# Side-chain changes in a minibinder against 2-dehydropantoate 2-reductase

A phenylalanine projecting from a loop is the landmark of this site on 2-dehydropantoate 2-reductase, the target of a 66-residue minibinder. All structures and binding changes described here are computed, not measured in the lab.

Target sequence: MNIIIFGAGGVGSYFAAKLLEAGHEVLLVARGEHLDALQTNGLVLSHPTLHFSHPVKALDMEALSHLDPHHYDVILLLTKSTATREAAASLAQWLKRQIIPPYIVSLQNGVENEAILCDYFAEEFVIGGLTRKIGAHVVAPGCVNAVGSAETILGMMRTTSENETFLETLAKTFNEAGIPTQTTYDIEQELWKKLIINNGVNALCALLGVKTGVLFDHTKLSSIVQGLMQETAAAARALLVKITEADVEAMFELIKHFDSIKPSMLVDLEQNRSIEIEEICGVVIRALHQIGVDAPYTKTISTLLEFKLGEKQ

Starting binder sequence: NRRRRRRERRLRRAELFMELFFILFGDDPETEEEMEMMKEELIEELRRVLDDDDEDLDAFLDMYEE

Folding the sequences together gives this model.
């Protein structure tokens, strides 16, 4: 299979290394010093079960735009979700003359990436994806450290008999490369369940400077968590994604029954980095706004967190 | 048997914890210090979930290659 990895960060490099080891043709799209190192020194990836150090084919979007798109079967989009629209616009320009373009897979975090891709590409060529149980980062230009299995769920945005066959082939390709992969008929449900968990606790933990367990030991805070989760479920339903009351209860009980976790927004806040308020909280507010419904829990928490960020910057 | 069923329940709880942990902590630590913090917190919490049974921890980590 001829594969483009669009975004050669930590997770993107892990996918590249696994697919190259399995004997697939992989092209990395990257930029800056990381691209220079990939071109000069190859990819170095450290993982408990894979030590990869090999030359790789890497280029930037400008160089990619001069290649023949017909050569490639699939593009794996692994940039930050904030870059999705820019990436989609650039790829659409490159692919605009293709009768049968490559499939495009979003393996990014967030619930909006697939809809953005569908603004630029026919839905029958867009694959939604969710990767979990993986942690990875670029240690130095061209060097990546990763842990975990990268368990993946894939689903077509619009199923046809031809693309269902391709989706099964792609899932088999990932599994044979040692990336545990399943397919689903409802990838949006899987993405929104993840968001219920994140909007339920992530911003609130960052605002309060606490781990998740503190929220559930406090009756009033746990009521706020419930309100945040219910607003997220209502946002999903406003976008015609199936989320039941039982799903919300299951997510609430899941977090309540485990020991404390320090969520990513709190880590980012402590490190004076940008945090994903729009990608986690903003999407809920916007989805409910489309049907004229308020999101008071989500708006309050996100507004207070934005204010706190303004004080630290 | 009872011992086997108890072990299977603990391993299922460890899998659920792994899923939750990565959902909330994220998949893109920005520094080597954050990567090490992630690994340390993950292993410490797995020990607690697996009732400090080193054999179960080793078996679980082998399954997830950690």
């Amino acid at each position: 299979m001829n594969i483009i990895i669009f975004g050669a960060g930590g997770v993107g490099s892990y996918f590249a290394a696994k697919l190259l080891e399995a004997g697939h043709e992989v092209l990395l799209v990257a930029r800056g010093e990381h691209l220079d190192a990939l071109q000069t020194n190859g990819l170095v990836l450290s993982h408990p079960t894979l030590h990869f150090s090999h030359p790789v084919k890497a280029l930037d979007m400008e160089a990619l735009s001069h290649l023949d798109p017909h050569h490639y079967d699939v593009i794996l989009l692994l940039t930050k979700s904030t870059a999705t629209r820019e990436a989609a616009a650039s790829l659409a320009q490159w692919l605009k003359r293709q009768i049968i373009p490559p499939y495009i897979v979003s393996l990014q975090n967030g619930v909006e990436n697939e809809a953005i891709l569908c603004d630029y590409f026919a839905e029958e060529f867009v694959i939604g994806g969710l990767t979990r149980k993986i942690g990875a980062h670029v240690v130095a230009p061209g060097c990546v450290n990763a842990v975990g299995s990268a368990e993946t769920i894939l689903g077509m945005m619009r199923t046809t008999s031809e693309n269902e066959t391709f989706l099964e082939t792609l899932a088999k390709t990932f599994n044979e490369a040692g990336i545990p992969t399943q397919t689903t008929y409802d990838i949006e449900q899987e993405l929104w369940k993840k968001l219920i968990i994140n909007n339920g606790v992530n911003a609130l933990c960052a605002l309060l400077g606490v781990k998740t367990g503190v929220l559930f030991d406090h009756t009033k805070l746990s009521s706020i968590v419930q309100g945040l989760m219910q607003e997220t479920a209502a946002a999903a339903r406003a976008l015609l994604v199936k989320i039941t009351e039982a799903d919300v209860e299951a997510m609430f009980e899941l977090i309540k029954h485990f020991d404390s976790i320090k969520p990513s927004m709190l880590v980012d806040l402590e490190q004076n980095r940008s945090i994903e308020i729009e990608e986690i909280c903003g999407v809920v507010i916007r989805a409910l706004h489309q049907i004229g419904v308020d999101a008071p829990y989500t708006k309050t928490i996100s507004t207070l967190l934005e204010f706190k960020l303004g004080e630290k910057q | 048997n009872r011992r086997r069923r108890r072990r299977e329940r603990r391993l299922r709880r460890a899998e659920l914890f792994m899923e939750l942990f990565f959902i909330l902590f994220g998949d893109d630590p920005e520094t080597e210090e954050e990567m090490e913090m992630m690994k340390e917190e993950l292993i410490e919490e797995l020990r607690r979930v697996l009732d400090d049974d080193d054999e179960d921890l080793d078996a679980f980590l082998d399954m997830y290659e950690e």

That phenylalanine, target Phe258, belongs to a hydrophobic patch with Ile197, Leu254, Ile255 and Ile261, which the binder's first helix covers. The following binder loop and second helix extend along target residues 134–137. Each trial makes one mutation in the reference, the best design up to that point.

## 1. D27Q

The D27Q variant is predicted to lose affinity for the target. In the reference, binder loop residue Asp27 hydrogen-bonds to target Asn109, rests against Ile134 and pairs its backbone with that of Ala136. The variant cannot be placed reliably, so its contacts are unknown. Glutamine is longer and uncharged, and may fit this tight polar spot poorly.

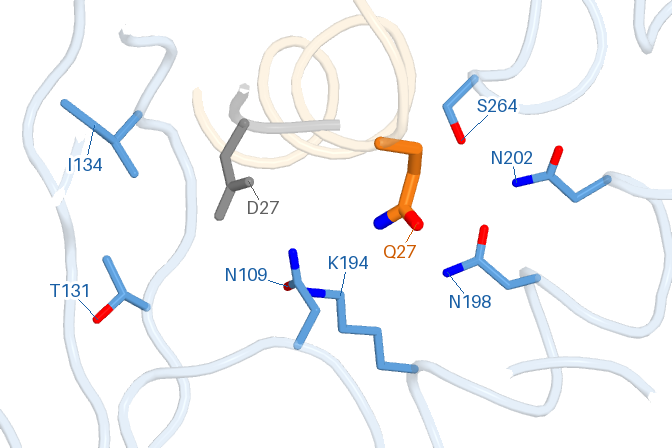
D27Q overlaid on the earlier pose near target Asn109, Ile134 and Asn198, with the old side chain gray, the new one orange and target residues blue. Here and below, any dashes link polar atoms that lie close in one sampled model; the text follows the consensus of the predictions, so the two can differ.

## 2. R48A

The computed verdict on R48A is an impaired binder. Arg48, on the binder's second helix, lies against target Asp259 and forms a salt bridge with it. Alanine has neither the reach nor the charge to do so, which plausibly explains the loss, although the variant's position is uncertain.

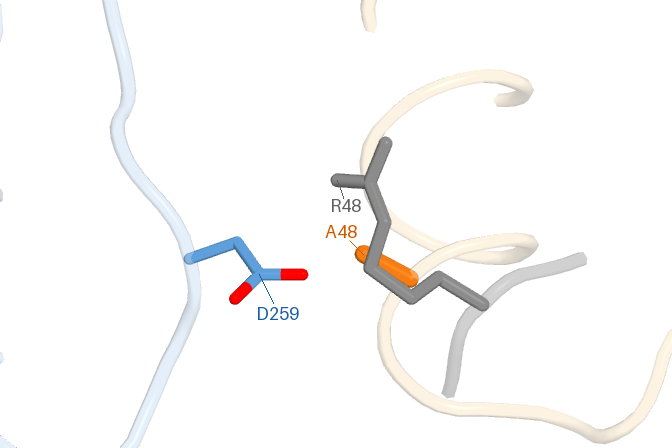
R48A overlaid on the earlier pose, beside target Asp259.

## 3. F22Q

With F22Q, predicted engagement with the target likely fades. Binder Phe22, in the first helix, lays its ring against target Lys133 and Ile134. No dependable pose emerges with glutamine, whose polar amide is probably a poor partner for isoleucine and the hydrocarbon stem of lysine.

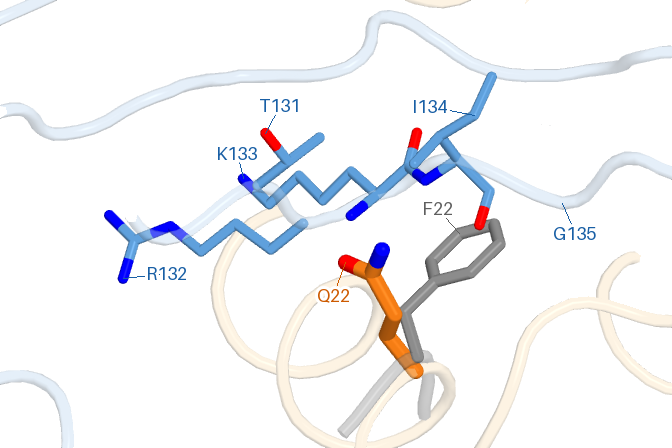
F22Q overlaid on the earlier pose, with target Arg132, Lys133 and Ile134.

## 4. M35Q

M35Q shifts modelled binding unfavorably. Met35, in the binder's second helix, covers target Ala136, His137 and Val147. Glutamine is similar in length but polar, and so is presumably less suited to this largely nonpolar surface. The variant's placement is too uncertain to confirm that.

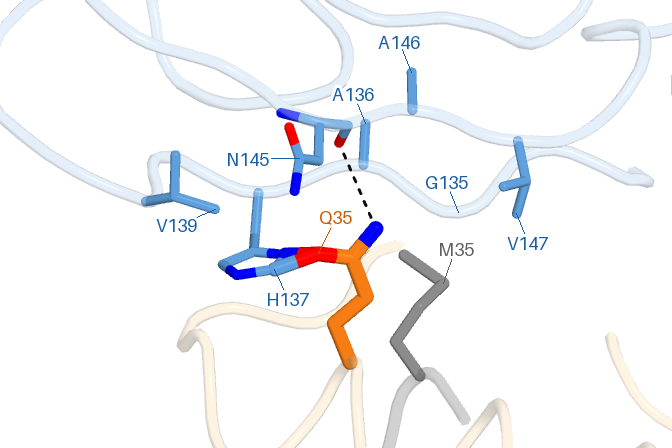
M35Q with target Ala136, His137 and Val147.

## 5. D28K

Predicted binding goes down with D28K. Binder loop residue Asp28 forms a salt bridge with target Lys80. Reversing its charge would replace that attraction with repulsion, a reasonable explanation even though the variant has no well-defined pose.

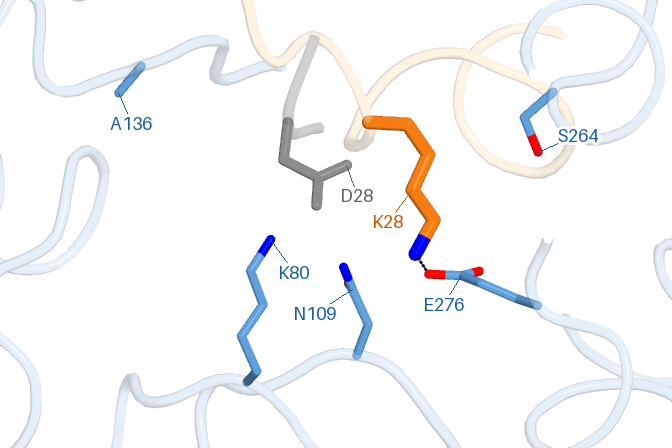
D28K near target Lys80, Asn109 and Glu276.

## 6. R48M

R48M seems to hurt computed binding, and the resulting complex is poorly defined. Methionine retains much of the length of binder Arg48 but cannot form its salt bridge to target Asp259. Taken with the alanine result, this suggests that charge matters more than bulk here in the starting design.

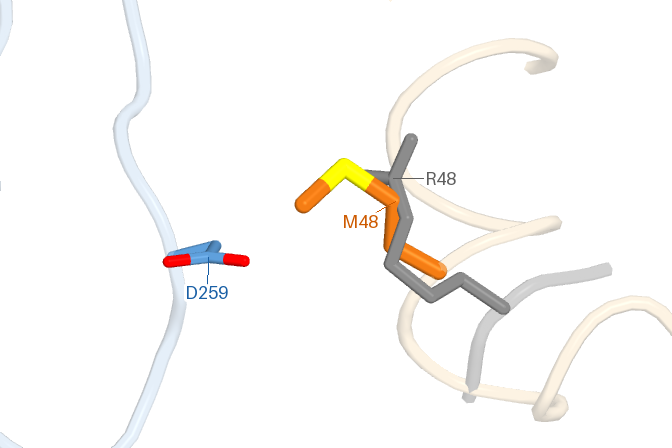
R48M beside target Asp259.

## 7. F22Y

The F22Y variant is expected to bind more weakly. Tyrosine keeps the ring that binder Phe22 sets against target Lys133 and Ile134, yet no trustworthy pose results. Both replacements at this position add a polar group, so the surface may prefer a purely hydrophobic partner.

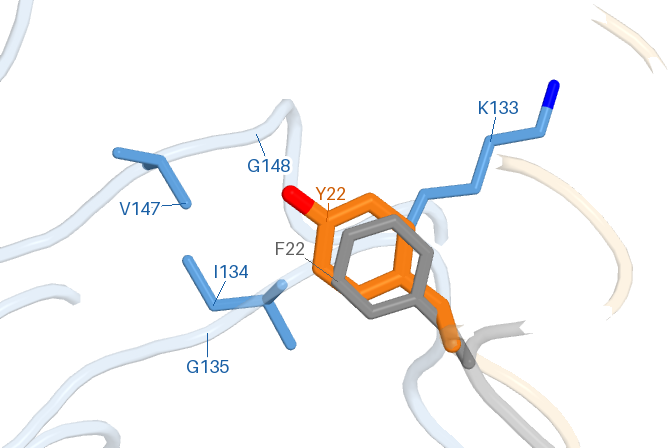
F22Y with target Lys133, Ile134 and Gly135.

## 8. E15Q

The prediction for E15Q is a poorer binder. Glu15, in the binder's first helix, only grazes target Lys133, and the variant cannot be positioned with confidence. So marginal a contact does not explain the result, though a lost attraction to the lysine may contribute.

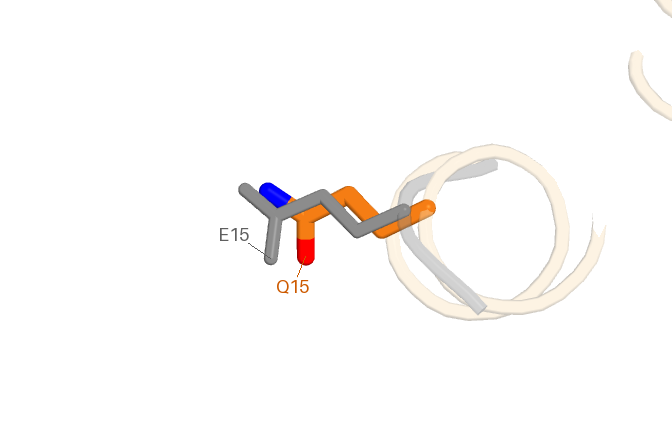
E15Q, with no target residue close enough to be drawn.

## 9. E32T

Modelled engagement likely weakens with E32T. Binder Glu32, early in the second helix, lies against target His137 and hydrogen-bonds to both it and Asn145. Threonine is probably too short to span these partners, but the variant's geometry remains unresolved.

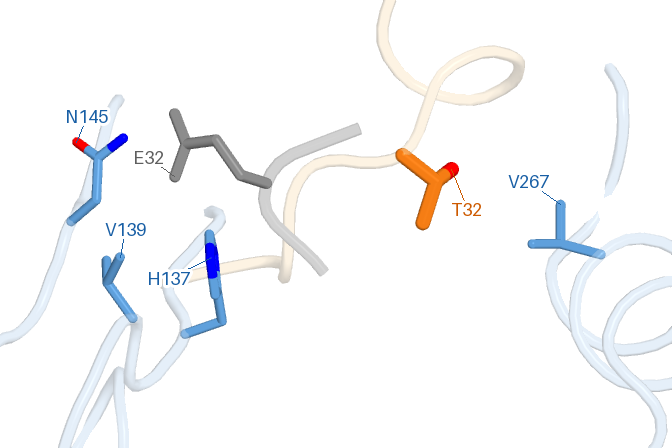
E32T overlaid on the earlier pose, with target His137, Val139 and Asn145.

## 10. V49I

V49I shifts predicted binding favorably and becomes the reference. Both valine and isoleucine at this position in the binder's second helix touch target Phe258, and the extra carbon may fill the space beside the ring more completely. Elsewhere, binder Glu30 loses its salt bridge to target Lys80 and binder Met38 leaves Gly135, so the contacts alone do not account for the gain.

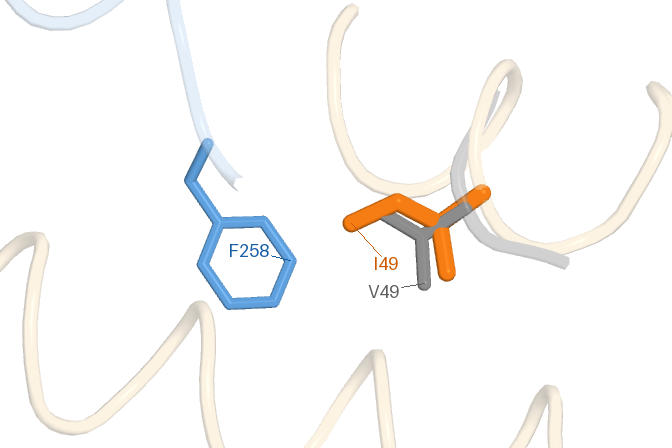
V49I beside target Phe258.

## 11. F25R

Computed binding goes up sharply with F25R, which is carried forward alongside V49I. Phe25, at the end of the binder's first helix, only skims target Lys262, Ser264 and Val267, whereas arginine settles against Val267. Binder Leu16 also gains contact with target Leu254, and binder Asp27 with Val11. A flexible chain with a polar tip seems to suit this partly polar spot better than a rigid ring, and may let the whole helix seat more closely.

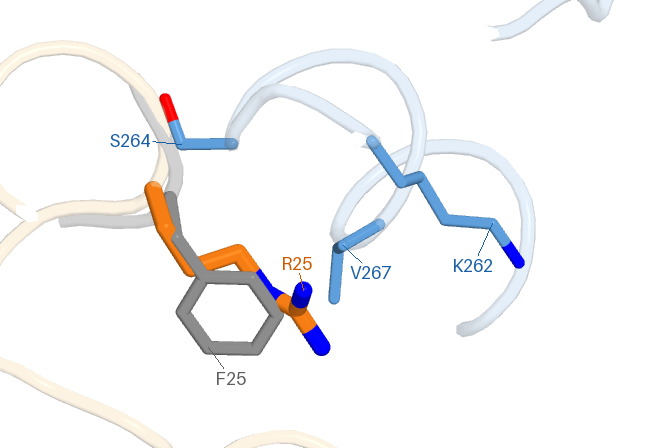
F25R with target Lys262, Ser264 and Val267.

## 12. M63P

M63P seems to help modelled binding and joins V49I and F25R in the reference. Met63, in the binder's C-terminal tail, has no persistent partner. Proline lies against target Gly148 and makes a backbone hydrogen bond to it, perhaps because its ring holds the tail in a suitable shape. Neighboring Tyr64 shifts its packing from target Lys133 to Val147. Binder Glu34 moves away from target Val267 and also from Asp268, which may relieve some repulsion.

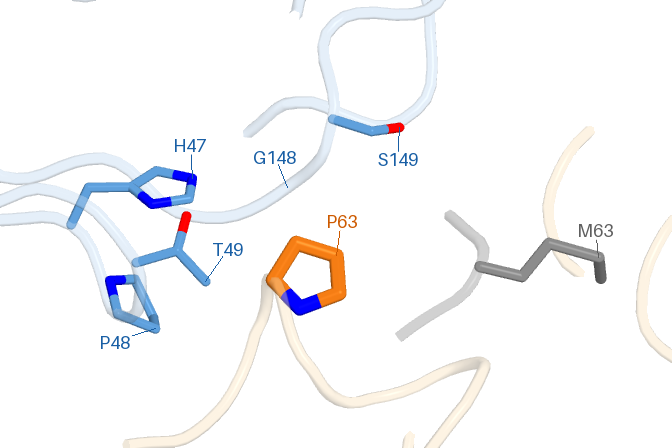
M63P, with the old binder overlaid on the new pose near target Pro48, Gly148 and Ser149.

## 13. R13M

The R13M variant is predicted to keep roughly the affinity of the reference and is not retained. Arg13, in the binder's first helix, only brushes target His257 and Phe258, while methionine makes firmer contact with both. Binder Glu34 regains target Val267, but Met35 loses Asn145, and binder Asp28 and Glu34 approach the like charges of target Glu276 and Asp268. These effects may cancel.

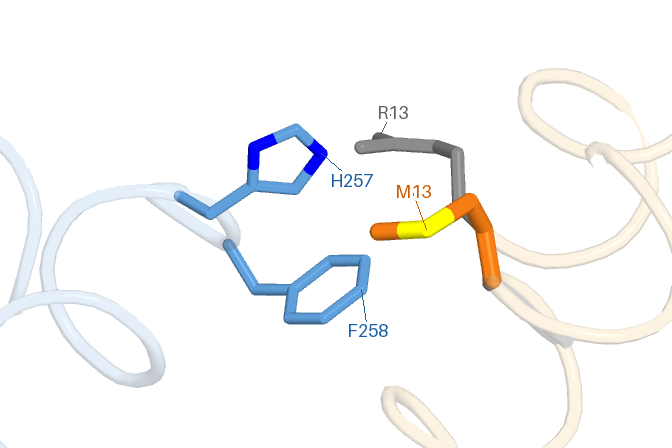
R13M with target His257 and Phe258.

## 14. D27E

The computed verdict on D27E is a severely impaired binder, and the reference stands. Binder Asp27 now sits against target Val11 and Ile134 while keeping its hydrogen bonds to Asn109 and Ala136. Glutamate preserves the charge, yet the variant has no credible pose. Glutamate and glutamine are both one methylene longer than aspartate, which points to length as the shared problem.

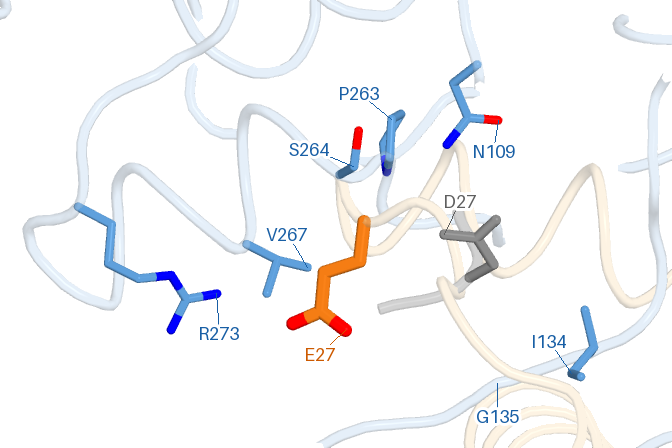
D27E overlaid on the earlier pose, with target Asn109, Ile134 and Ser264.

## 15. L16D

With L16D, predicted engagement likely remains steady, and the mutation is not kept. Aspartate touches target Leu254 and Phe258, as Leu16 of the binder's first helix does. Binder Arg13 gains a hydrogen bond to the backbone of target His257, while binder Glu32 loses its packing against Asn145. Tolerance of a charge beside hydrophobic residues suggests that this position lies at the solvent-exposed rim of the patch.

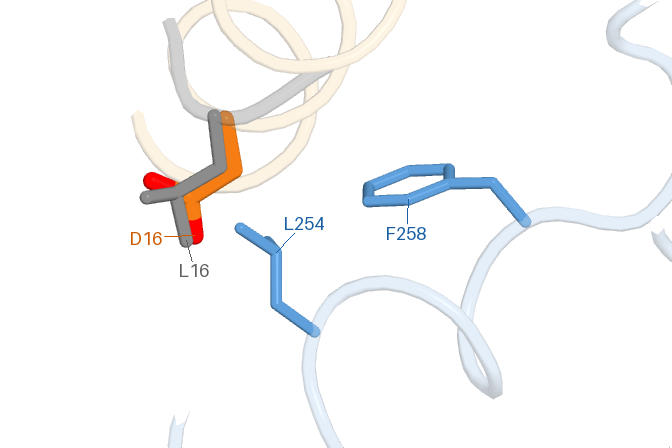
L16D with target Leu254 and Phe258.

## Resulting design

The best design overall is V49I+F25R+M63P. It is predicted to bind far better than the starting design, with a confidently modelled interface.

Final binder sequence: NRRRRRRERRLRRAELFMELFFILRGDDPETEEEMEMMKEELIEELRRILDDDDEDLDAFLDPYEE

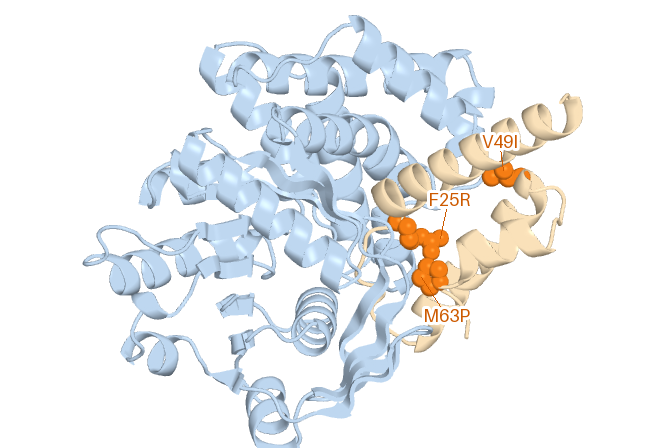
The final complex, with the target pale blue, the binder pale orange and the side chains changed by V49I+F25R+M63P as orange spheres.

## What the predictions favor

The modelled interface centers on binder Phe17, Leu20, Phe21, Ile23 and Leu24, which cover the hydrophobic surface around target Ile197, Phe258 and Ile261, though none of them was varied. Around this core, the predictions favor isoleucine at binder position 49 against target Phe258, phenylalanine at 22 against Ile134, and methionine at 35 against Ala136. They also favor arginine at 25, which in the final model touches target Val267 and hydrogen-bonds to the Lys262 backbone, and proline at 63 against Gly148.

The polar contacts call for a short aspartate at binder position 27 by target Asn109, aspartate at 28 for Lys80, and glutamate at 32 for His137 and Asn145. Glutamate is also preferred at 15, where it forms a salt bridge with target Lys133 in the final model. Binder Arg48 is favored in the starting design, although its bridge to target Asp259 is absent from the final interface.

Binder positions 13 and 16 each tolerate the one substitution tried. The changes to avoid are lengthening residue 27, adding polarity at 22 or 35, shortening 32, reversing the charge at 28, and neutralizing 15 or 48.